Biochemist: The target is a helix-turn-helix domain protein from Actinomycetes.

Its sequence is: MDTRITPAVVPERHLYRIPEAIRLLSMSRSVIYEQIRAGRLATVKQGRTRLVPAIAINQYVELLMSESGGSYGEAA

The starting minibinder is: MKSLKTLRREYRQNVFIAGNIEPVIAFYRRQRARLRARGASAAEQREVAENIRQSKANYRRRLRNIRRLERMMAAAQ

Folding the sequences together gives this model.
């Protein structure tokens, strides 16, 4: 439930395959595709292969944090 | 024997995963609340409960990996 490490940026400039993105985000395959379809998780296509840029993963996590009210220093 | 470069990359990935588990669990909890409000099927509700359980288990796994990788990197220096 609680994390003591704040991941600001994924340090690698790497393209992740969908199974890797599933692991990195700890989300099911169906949820990942739903988030891609909704435009919330950016991807690129290389031929028939869908890849997730490292920066897209970081931006998606930041989106989730803002939606949960996990932005520290904010009171509502 | 894995290179130090490979160990450092794995370490950063495990740290990233551990650090983003909280917002992912919060996302699943919101999804669960929506499913309950709609009267979604038991199967749909079980799926999101499983996702939450897997995220928590993954957190513990990443912490163990981080400790192991720290030892391996220290031994390689």
């Amino acid at each position: 439930m609680d994390t003591r490490i704040t991941p600001a940026v994924v340090p690698e400039r790497h393209l992740y395959r969908i199974p890797e993105a599933i692991r990195l985000l700890s989300m099911s395959r169906s949820v990942i595709y739903e988030q891609i379809r909704a435009g919330r998780l950016a991807t690129v296509k290389q031929g028939r292969t869908r890849l997730v840029p490292a920066i897209a993963i970081n931006q998606y996590v930041e989106l989730l944090m803002s939606e949960s009210g996990g932005s520290y220093g904010e009171a509502a | 024997m894995k290179s130090l470069k490979t160990l450092r990359r794995e370490y950063r990935q495990n740290v990233f995963i551990a650090g983003n588990i909280e917002p992912v669990i919060a996302f699943y909890r919101r999804q669960r609340a929506r499913l309950r409000a709609r009267g979604a099927s038991a199967a749909e509700q079980r799926e999101v409960a499983e996702n939450i359980r897997q995220s928590k288990a993954n957190y513990r796994r990443r912490l163990r990996n981080i400790r192991r990788l720290e030892r391996m990197m220290a031994a390689a220096q």

Structural biologist: Every structure and outcome here is predicted, and none comes from measurement.

Biochemist: The first round makes V24->R and R30->A in the binder. What happens?

Structural biologist: The pair is predicted to be very damaging. In the binder's first helix, V24 rests against target M27, while R30 touches target S68 and forms a salt bridge with target E67. The mutant cannot be placed reliably. Burying a charge and removing a salt bridge could both hurt, but their effects aren't separated.

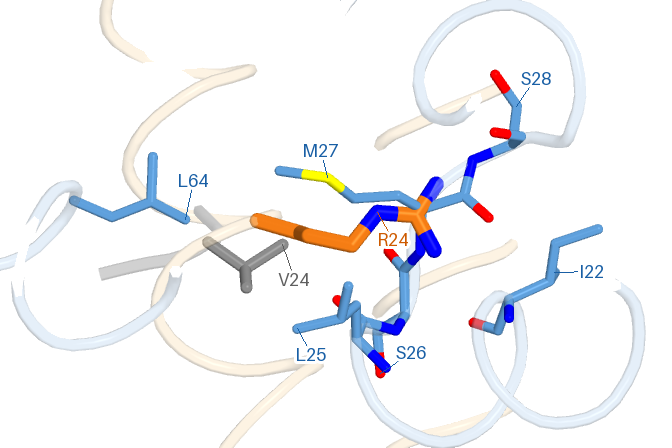
V24->R overlaid near target L25, M27 and L64, with the old side chain gray, the new one orange and target residues blue. Here and below, any dashes link polar atoms that lie close in one sampled model; the text goes by what most predictions agree on, which may be fewer bonds.

Biochemist: Back on the starting design, what about F16->I with Y59->N?

Structural biologist: Predicted binding is weaker. Binder F16 lies against target V10, L24 and I57, a hydrophobic patch that the smaller isoleucine doesn't hold. Position 59, in the binder's second helix, has no consistent contact either way. The binder shifts, and its Y28 loses target M27 and S28.

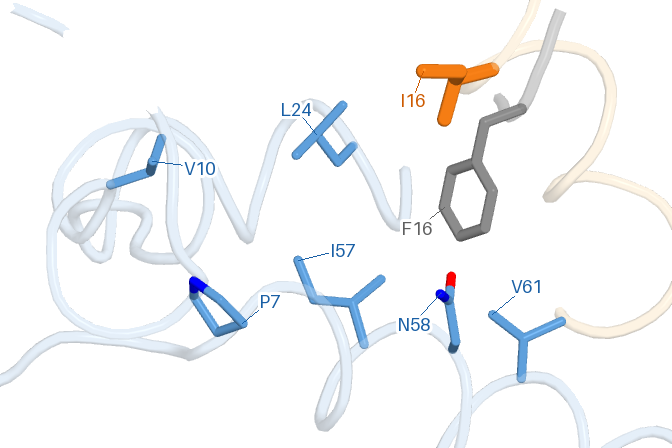
F16->I with target V10, L24 and I57.

Biochemist: And Q31->R?

Structural biologist: That is a predicted gain, and it becomes the running best. Binder Q31, on the first helix, only grazes target E34. Arginine is longer and positively charged, and it forms a salt bridge with that glutamate, which probably explains the gain.

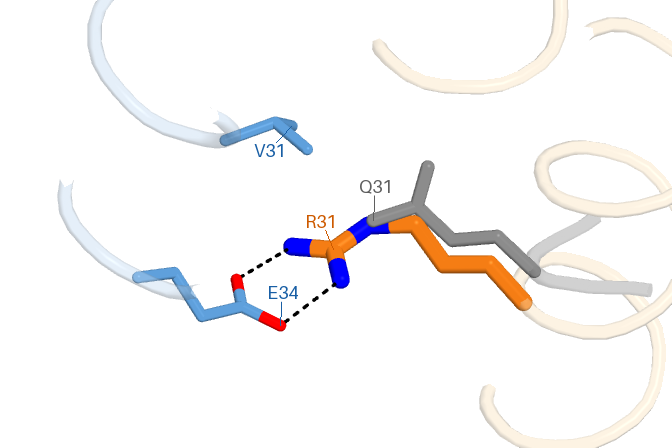
Q31->R with target V31 and E34.

Biochemist: On top of R31, what do F16->Y and P23->H do?

Structural biologist: Predicted affinity increases, and both mutations are carried forward. Binder F16 touches target A8, L24 and I57 in this background; tyrosine, with its added hydroxyl, lies against target N58 and hydrogen-bonds to it. At binder position 23, proline contacts target L64 and M65, whereas histidine contacts V61 and M65.

Nearby, binder N20 gains a hydrogen bond to the backbone of target L24, binder Y28 reaches target V31, and binder I21 takes over from V24 against target S26. Neither mutation can be credited alone.

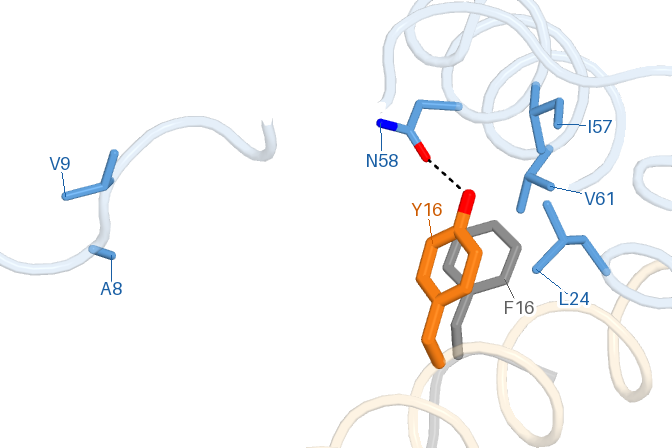
F16->Y with target A8, L24, I57 and N58.

Biochemist: How does the round with F27->Y and R30->K go?

Structural biologist: The design is less likely to bind, by the model. Binder F27 sits among target M27, V31, Q35 and L64; tyrosine hydrogen-bonds to Q35 but gives up V31. Binder R30 has a salt bridge to target E67 and a hydrogen bond to target S68, while lysine bonds to the E67 backbone and simply touches S68. Either exchange could be responsible, and neither is kept.

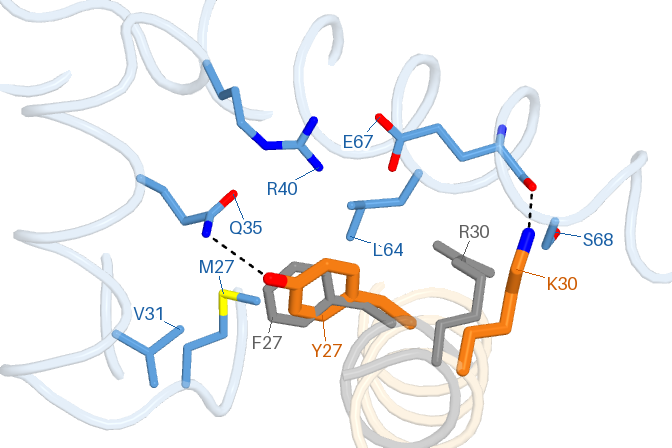
F27->Y and R30->K with target M27, V31, Q35, E67 and S68.

Biochemist: What about R30->E alone?

Structural biologist: It brings a large predicted loss. The links to target E67 and S68 vanish, glutamate finds no lasting partner, and the binder docks differently. An acid facing target E67 would plausibly turn attraction into repulsion.

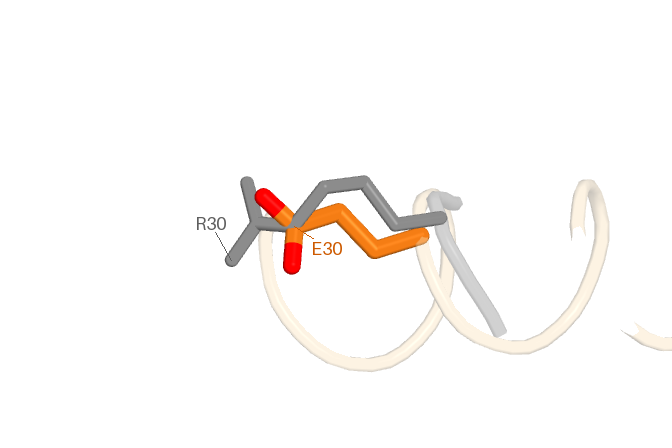
R30->E overlaid, with no target residue close enough to draw.

Biochemist: What does S55->T do in the second helix?

Structural biologist: Predicted affinity decreases sharply. Binder S55 hydrogen-bonds to the backbone of target S26, but threonine makes no stable contact and the binder sits another way. Both have a hydroxyl, so I infer that the extra methyl is hard to accommodate so close to the target's main chain.

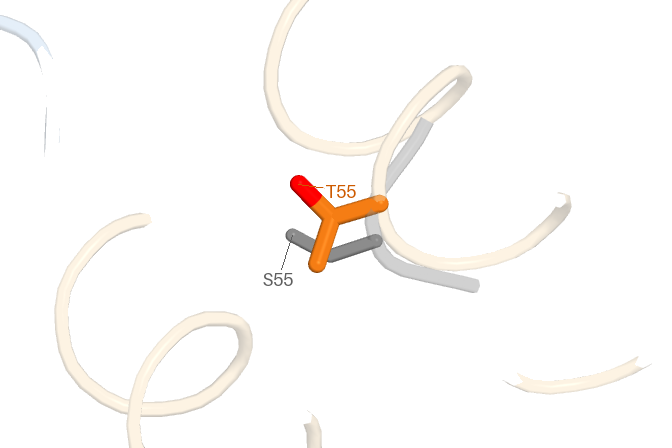
S55->T overlaid, with no target residue within drawing distance.

Biochemist: And H23->M?

Structural biologist: Predicted binding is much weaker. Binder H23 rests on target V61 and M65, and with methionine no dependable arrangement emerges. Those partners are hydrophobic, yet a hydrophobic side chain apparently isn't enough. A compact ring, which both histidine and the original proline offer, may fit better.

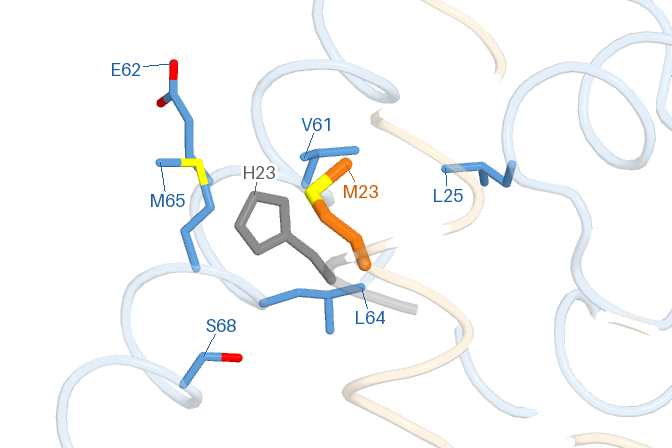
H23->M overlaid near target V61, L64 and M65.

Biochemist: How does R31->F fare?

Structural biologist: It is predicted to be highly damaging. The salt bridge to target E34 goes, and the ring only brushes target V31 and E34. It seems to surrender a charge pair for almost no hydrophobic contact.

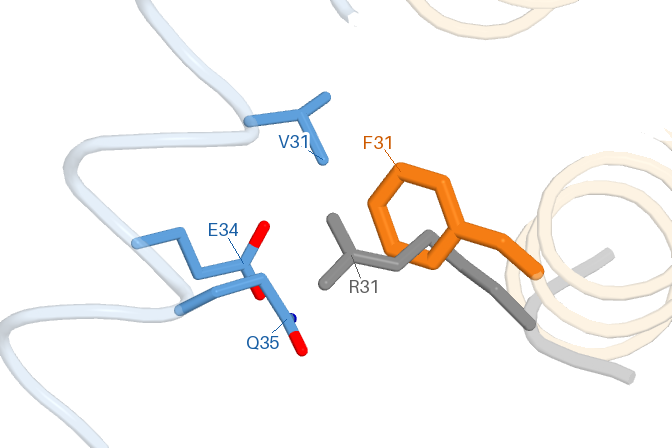
R31->F with target V31, E34 and Q35.

Biochemist: What happens with I21->F?

Structural biologist: By the model, the mutant is far less likely to bind. Binder I21 leans on target S26, in a loop. Phenylalanine holds no contact, and the binder adopts a different placement, perhaps because the ring is too bulky for that space.

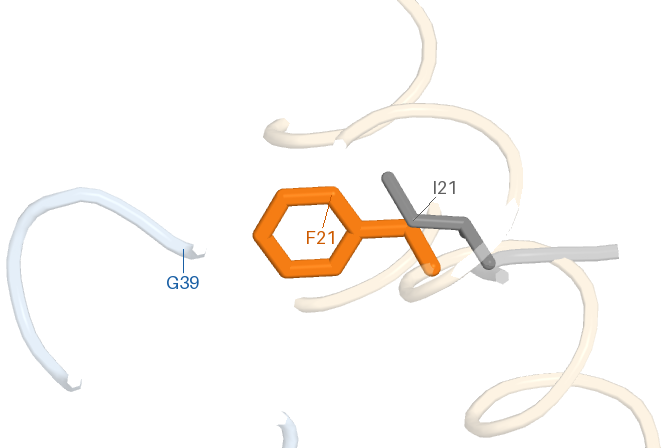
I21->F overlaid near target G39.

Biochemist: And I17->Q, one helical turn earlier?

Structural biologist: The predicted loss is large. Binder I17 lies against target L24, and so does glutamine, so the contacts don't explain it. Possibly a polar amide is a poor companion for leucine.

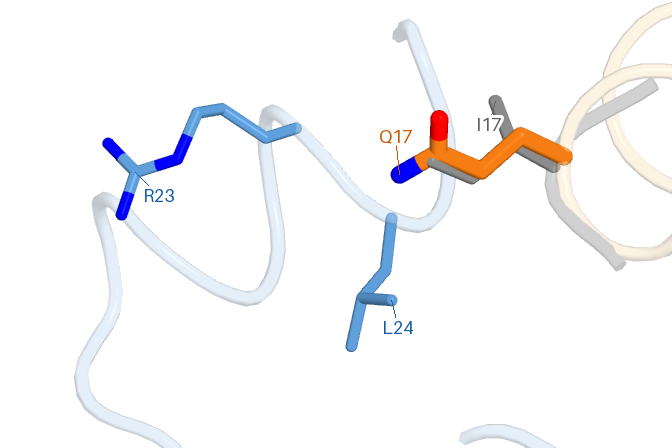
I17->Q with target R23 and L24.

Biochemist: What comes of R31->E?

Structural biologist: Predicted affinity decreases. The salt bridge with target E34 is gone, and the binder settles differently, with its glutamate just skimming target Q46. Repulsion may contribute, but uncharged phenylalanine also loses here, so the missing positive charge is the likelier common cause.

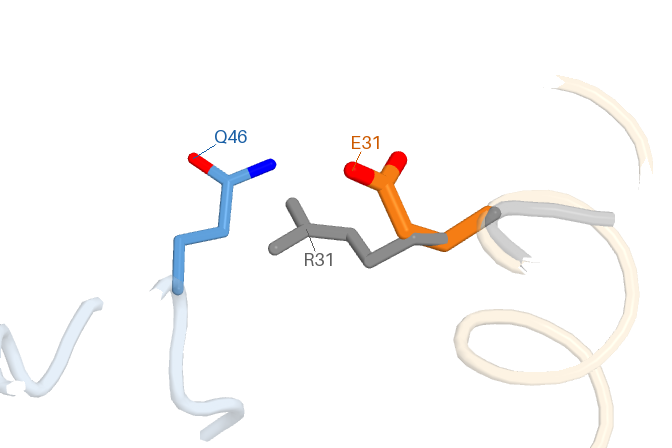
R31->E overlaid near target Q46.

Biochemist: How about N20->F?

Structural biologist: Predicted binding is far weaker. Binder N20 hydrogen-bonds to the backbone of target L24 and touches target V61. Phenylalanine contacts target L25, V61 and L64 but cannot make that bond.

Its neighbours change partners too. Binder Y16 gains target T6 and P7 but loses its hydrogen bond to target N58, and binder H23 gains one to target S68. Binder I17 and I21 let go of target L24 and S26. The new contacts apparently don't repay what they displace.

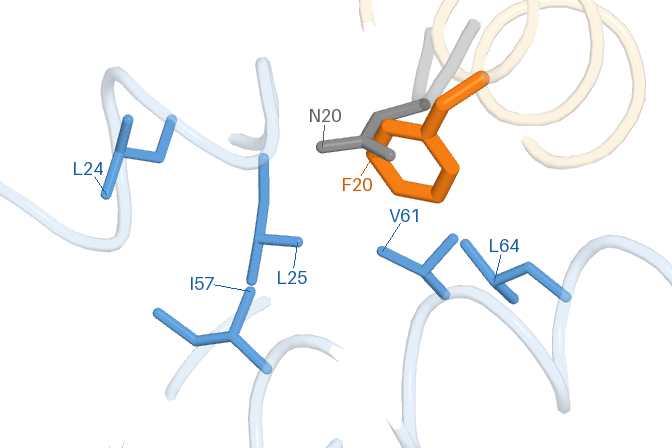
N20->F with target L24, L25, V61 and L64.

Biochemist: What does the round with R30->H show?

Structural biologist: Predicted affinity decreases steeply. Histidine keeps neither of arginine's links to target E67 and S68. The binder shifts, and its own N58 loses a hydrogen bond to target S26. Being shorter and mostly neutral, histidine probably can't stand in for the salt bridge.

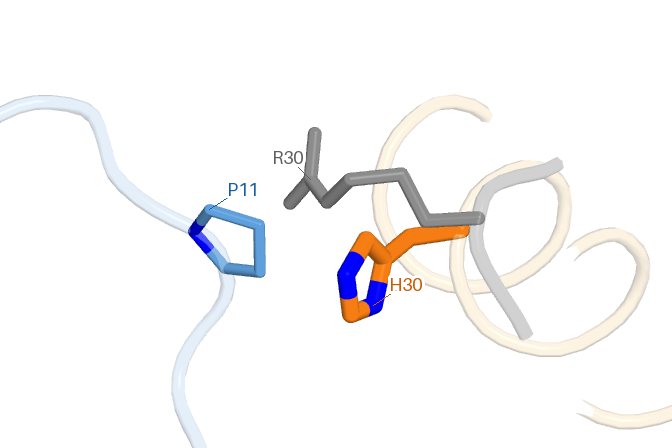
R30->H overlaid near target P11.

Biochemist: And R30->Y?

Structural biologist: This is also predicted to be very damaging. Tyrosine finds no regular partner in place of target E67 and S68. As the binder moves, its N20, I21 and F27 lose contacts with target L24, S26 and V31, respectively. Taken together, the mutations at this position suggest that arginine's reach, charge and multiple hydrogen-bond donors matter in combination.

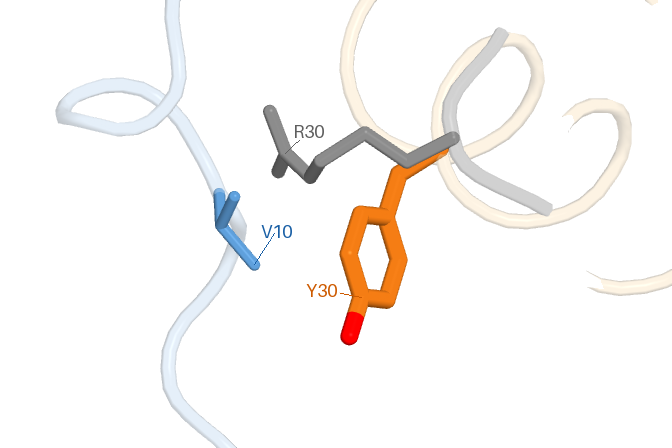
R30->Y overlaid near target V10.

Biochemist: What about F27->K together with Y28->Q?

Structural biologist: They give a heavy predicted loss. Both binder rings cover target M27 and V31; F27 also reaches target Q35 and L64, and Y28 hydrogen-bonds to the backbone of target S28. With two flexible polar side chains there, no convincing complex is predicted. Losing the hydrophobic cover is a likely cause, though I can't apportion it between them.

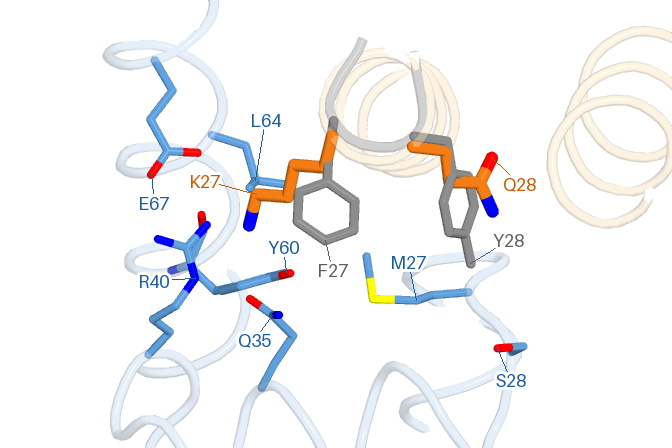
F27->K and Y28->Q overlaid near target M27, S28, Q35 and L64.

Biochemist: How does H23->R compare with the running best?

Structural biologist: It is much less likely to bind, by the model. Where histidine sits against target V61 and M65, arginine leaves the binder's placement uncertain. Like methionine, it is long and flexible, which supports the idea that this spot prefers something compact.

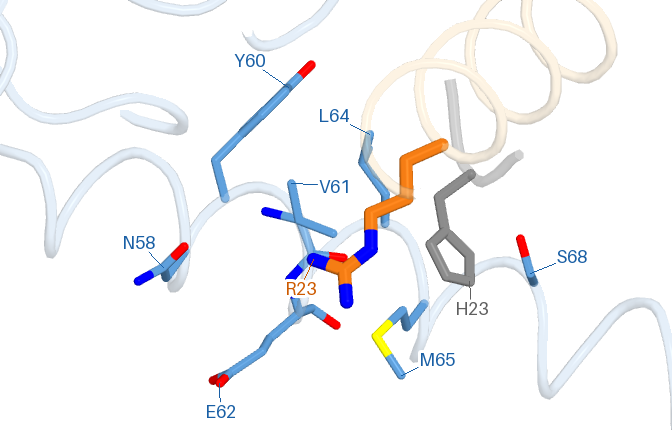
H23->R overlaid near target V61, E62 and M65.

Biochemist: What does A26->P do?

Structural biologist: It is predicted to be advantageous and joins the running best. Alanine and proline both make only glancing contact with target S68. The one new feature is binder R62 approaching target R23, a pairing of like charges, so the contacts don't account for the gain. Proline might bend the binder's first helix usefully, but that is conjecture.

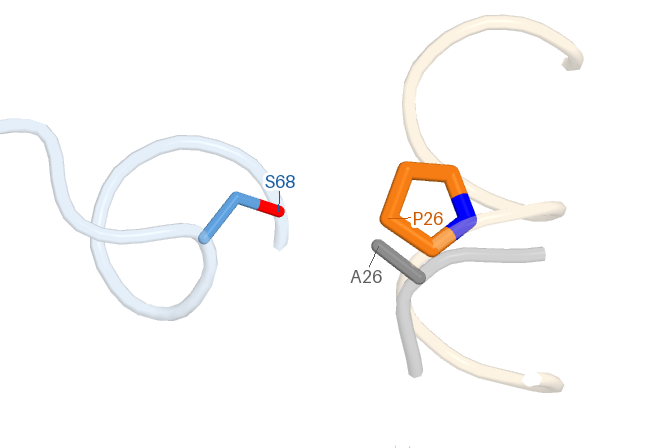
A26->P with target S68.

Biochemist: With P26 in place, what about V15->A?

Structural biologist: It is predicted to be tolerated, with essentially no change, and the running best keeps valine. Neither side chain at this first-helix position engages the target consistently. Binder R62 is no longer close to target R23, without evident benefit.

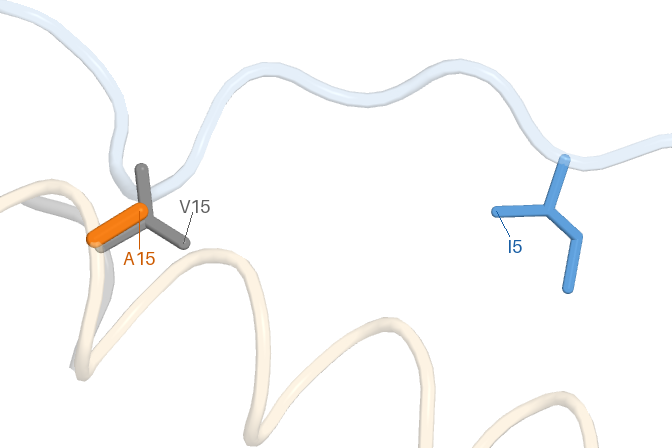
V15->A with target I5.

Biochemist: Which design is best overall?

Structural biologist: The one carrying F16->Y, P23->H, A26->P and Q31->R. Its predicted binding is much stronger than the starting design's, and its interface is modelled with confidence.

Its sequence is: MKSLKTLRREYRQNVYIAGNIEHVIPFYRRRRARLRARGASAAEQREVAENIRQSKANYRRRLRNIRRLERMMAAAQ

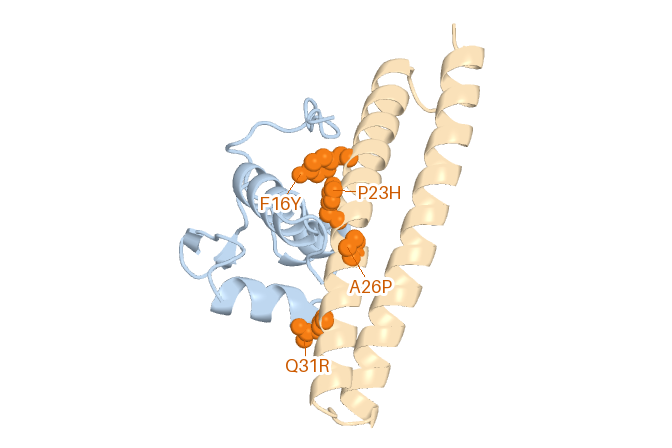
The whole final complex, with the target pale blue, the binder pale orange and side chains that differ from the start as orange spheres.

Biochemist: So what does this target want from a binder?

Structural biologist: The predictions favor a first helix with a closely fitted hydrophobic face. Binder I17 meets target L24, binder I21 meets target S26, and binder V24 and the aromatic F27 and Y28 gather around target M27. Binder Y16 and the compact H23 are favored as a pair, the former against target P7, L24 and N58, the latter against target V61 and M65.

They also favor specific polar partners: arginines at binder positions 30 and 31 for target E67 and E34, and small hydrogen-bonding side chains, N20 and S55, for the target backbone at L24 and S26. Proline is preferred to alanine at binder position 26, for unclear reasons.

On the binder, the predictions argue against acidic or aromatic replacements for either arginine, extra bulk at 20, 21 or 55, long flexible side chains at 23, and a polar one at 17. Polar replacements at 24, 27 and 28 also look unfavorable, although that evidence comes only from paired mutations.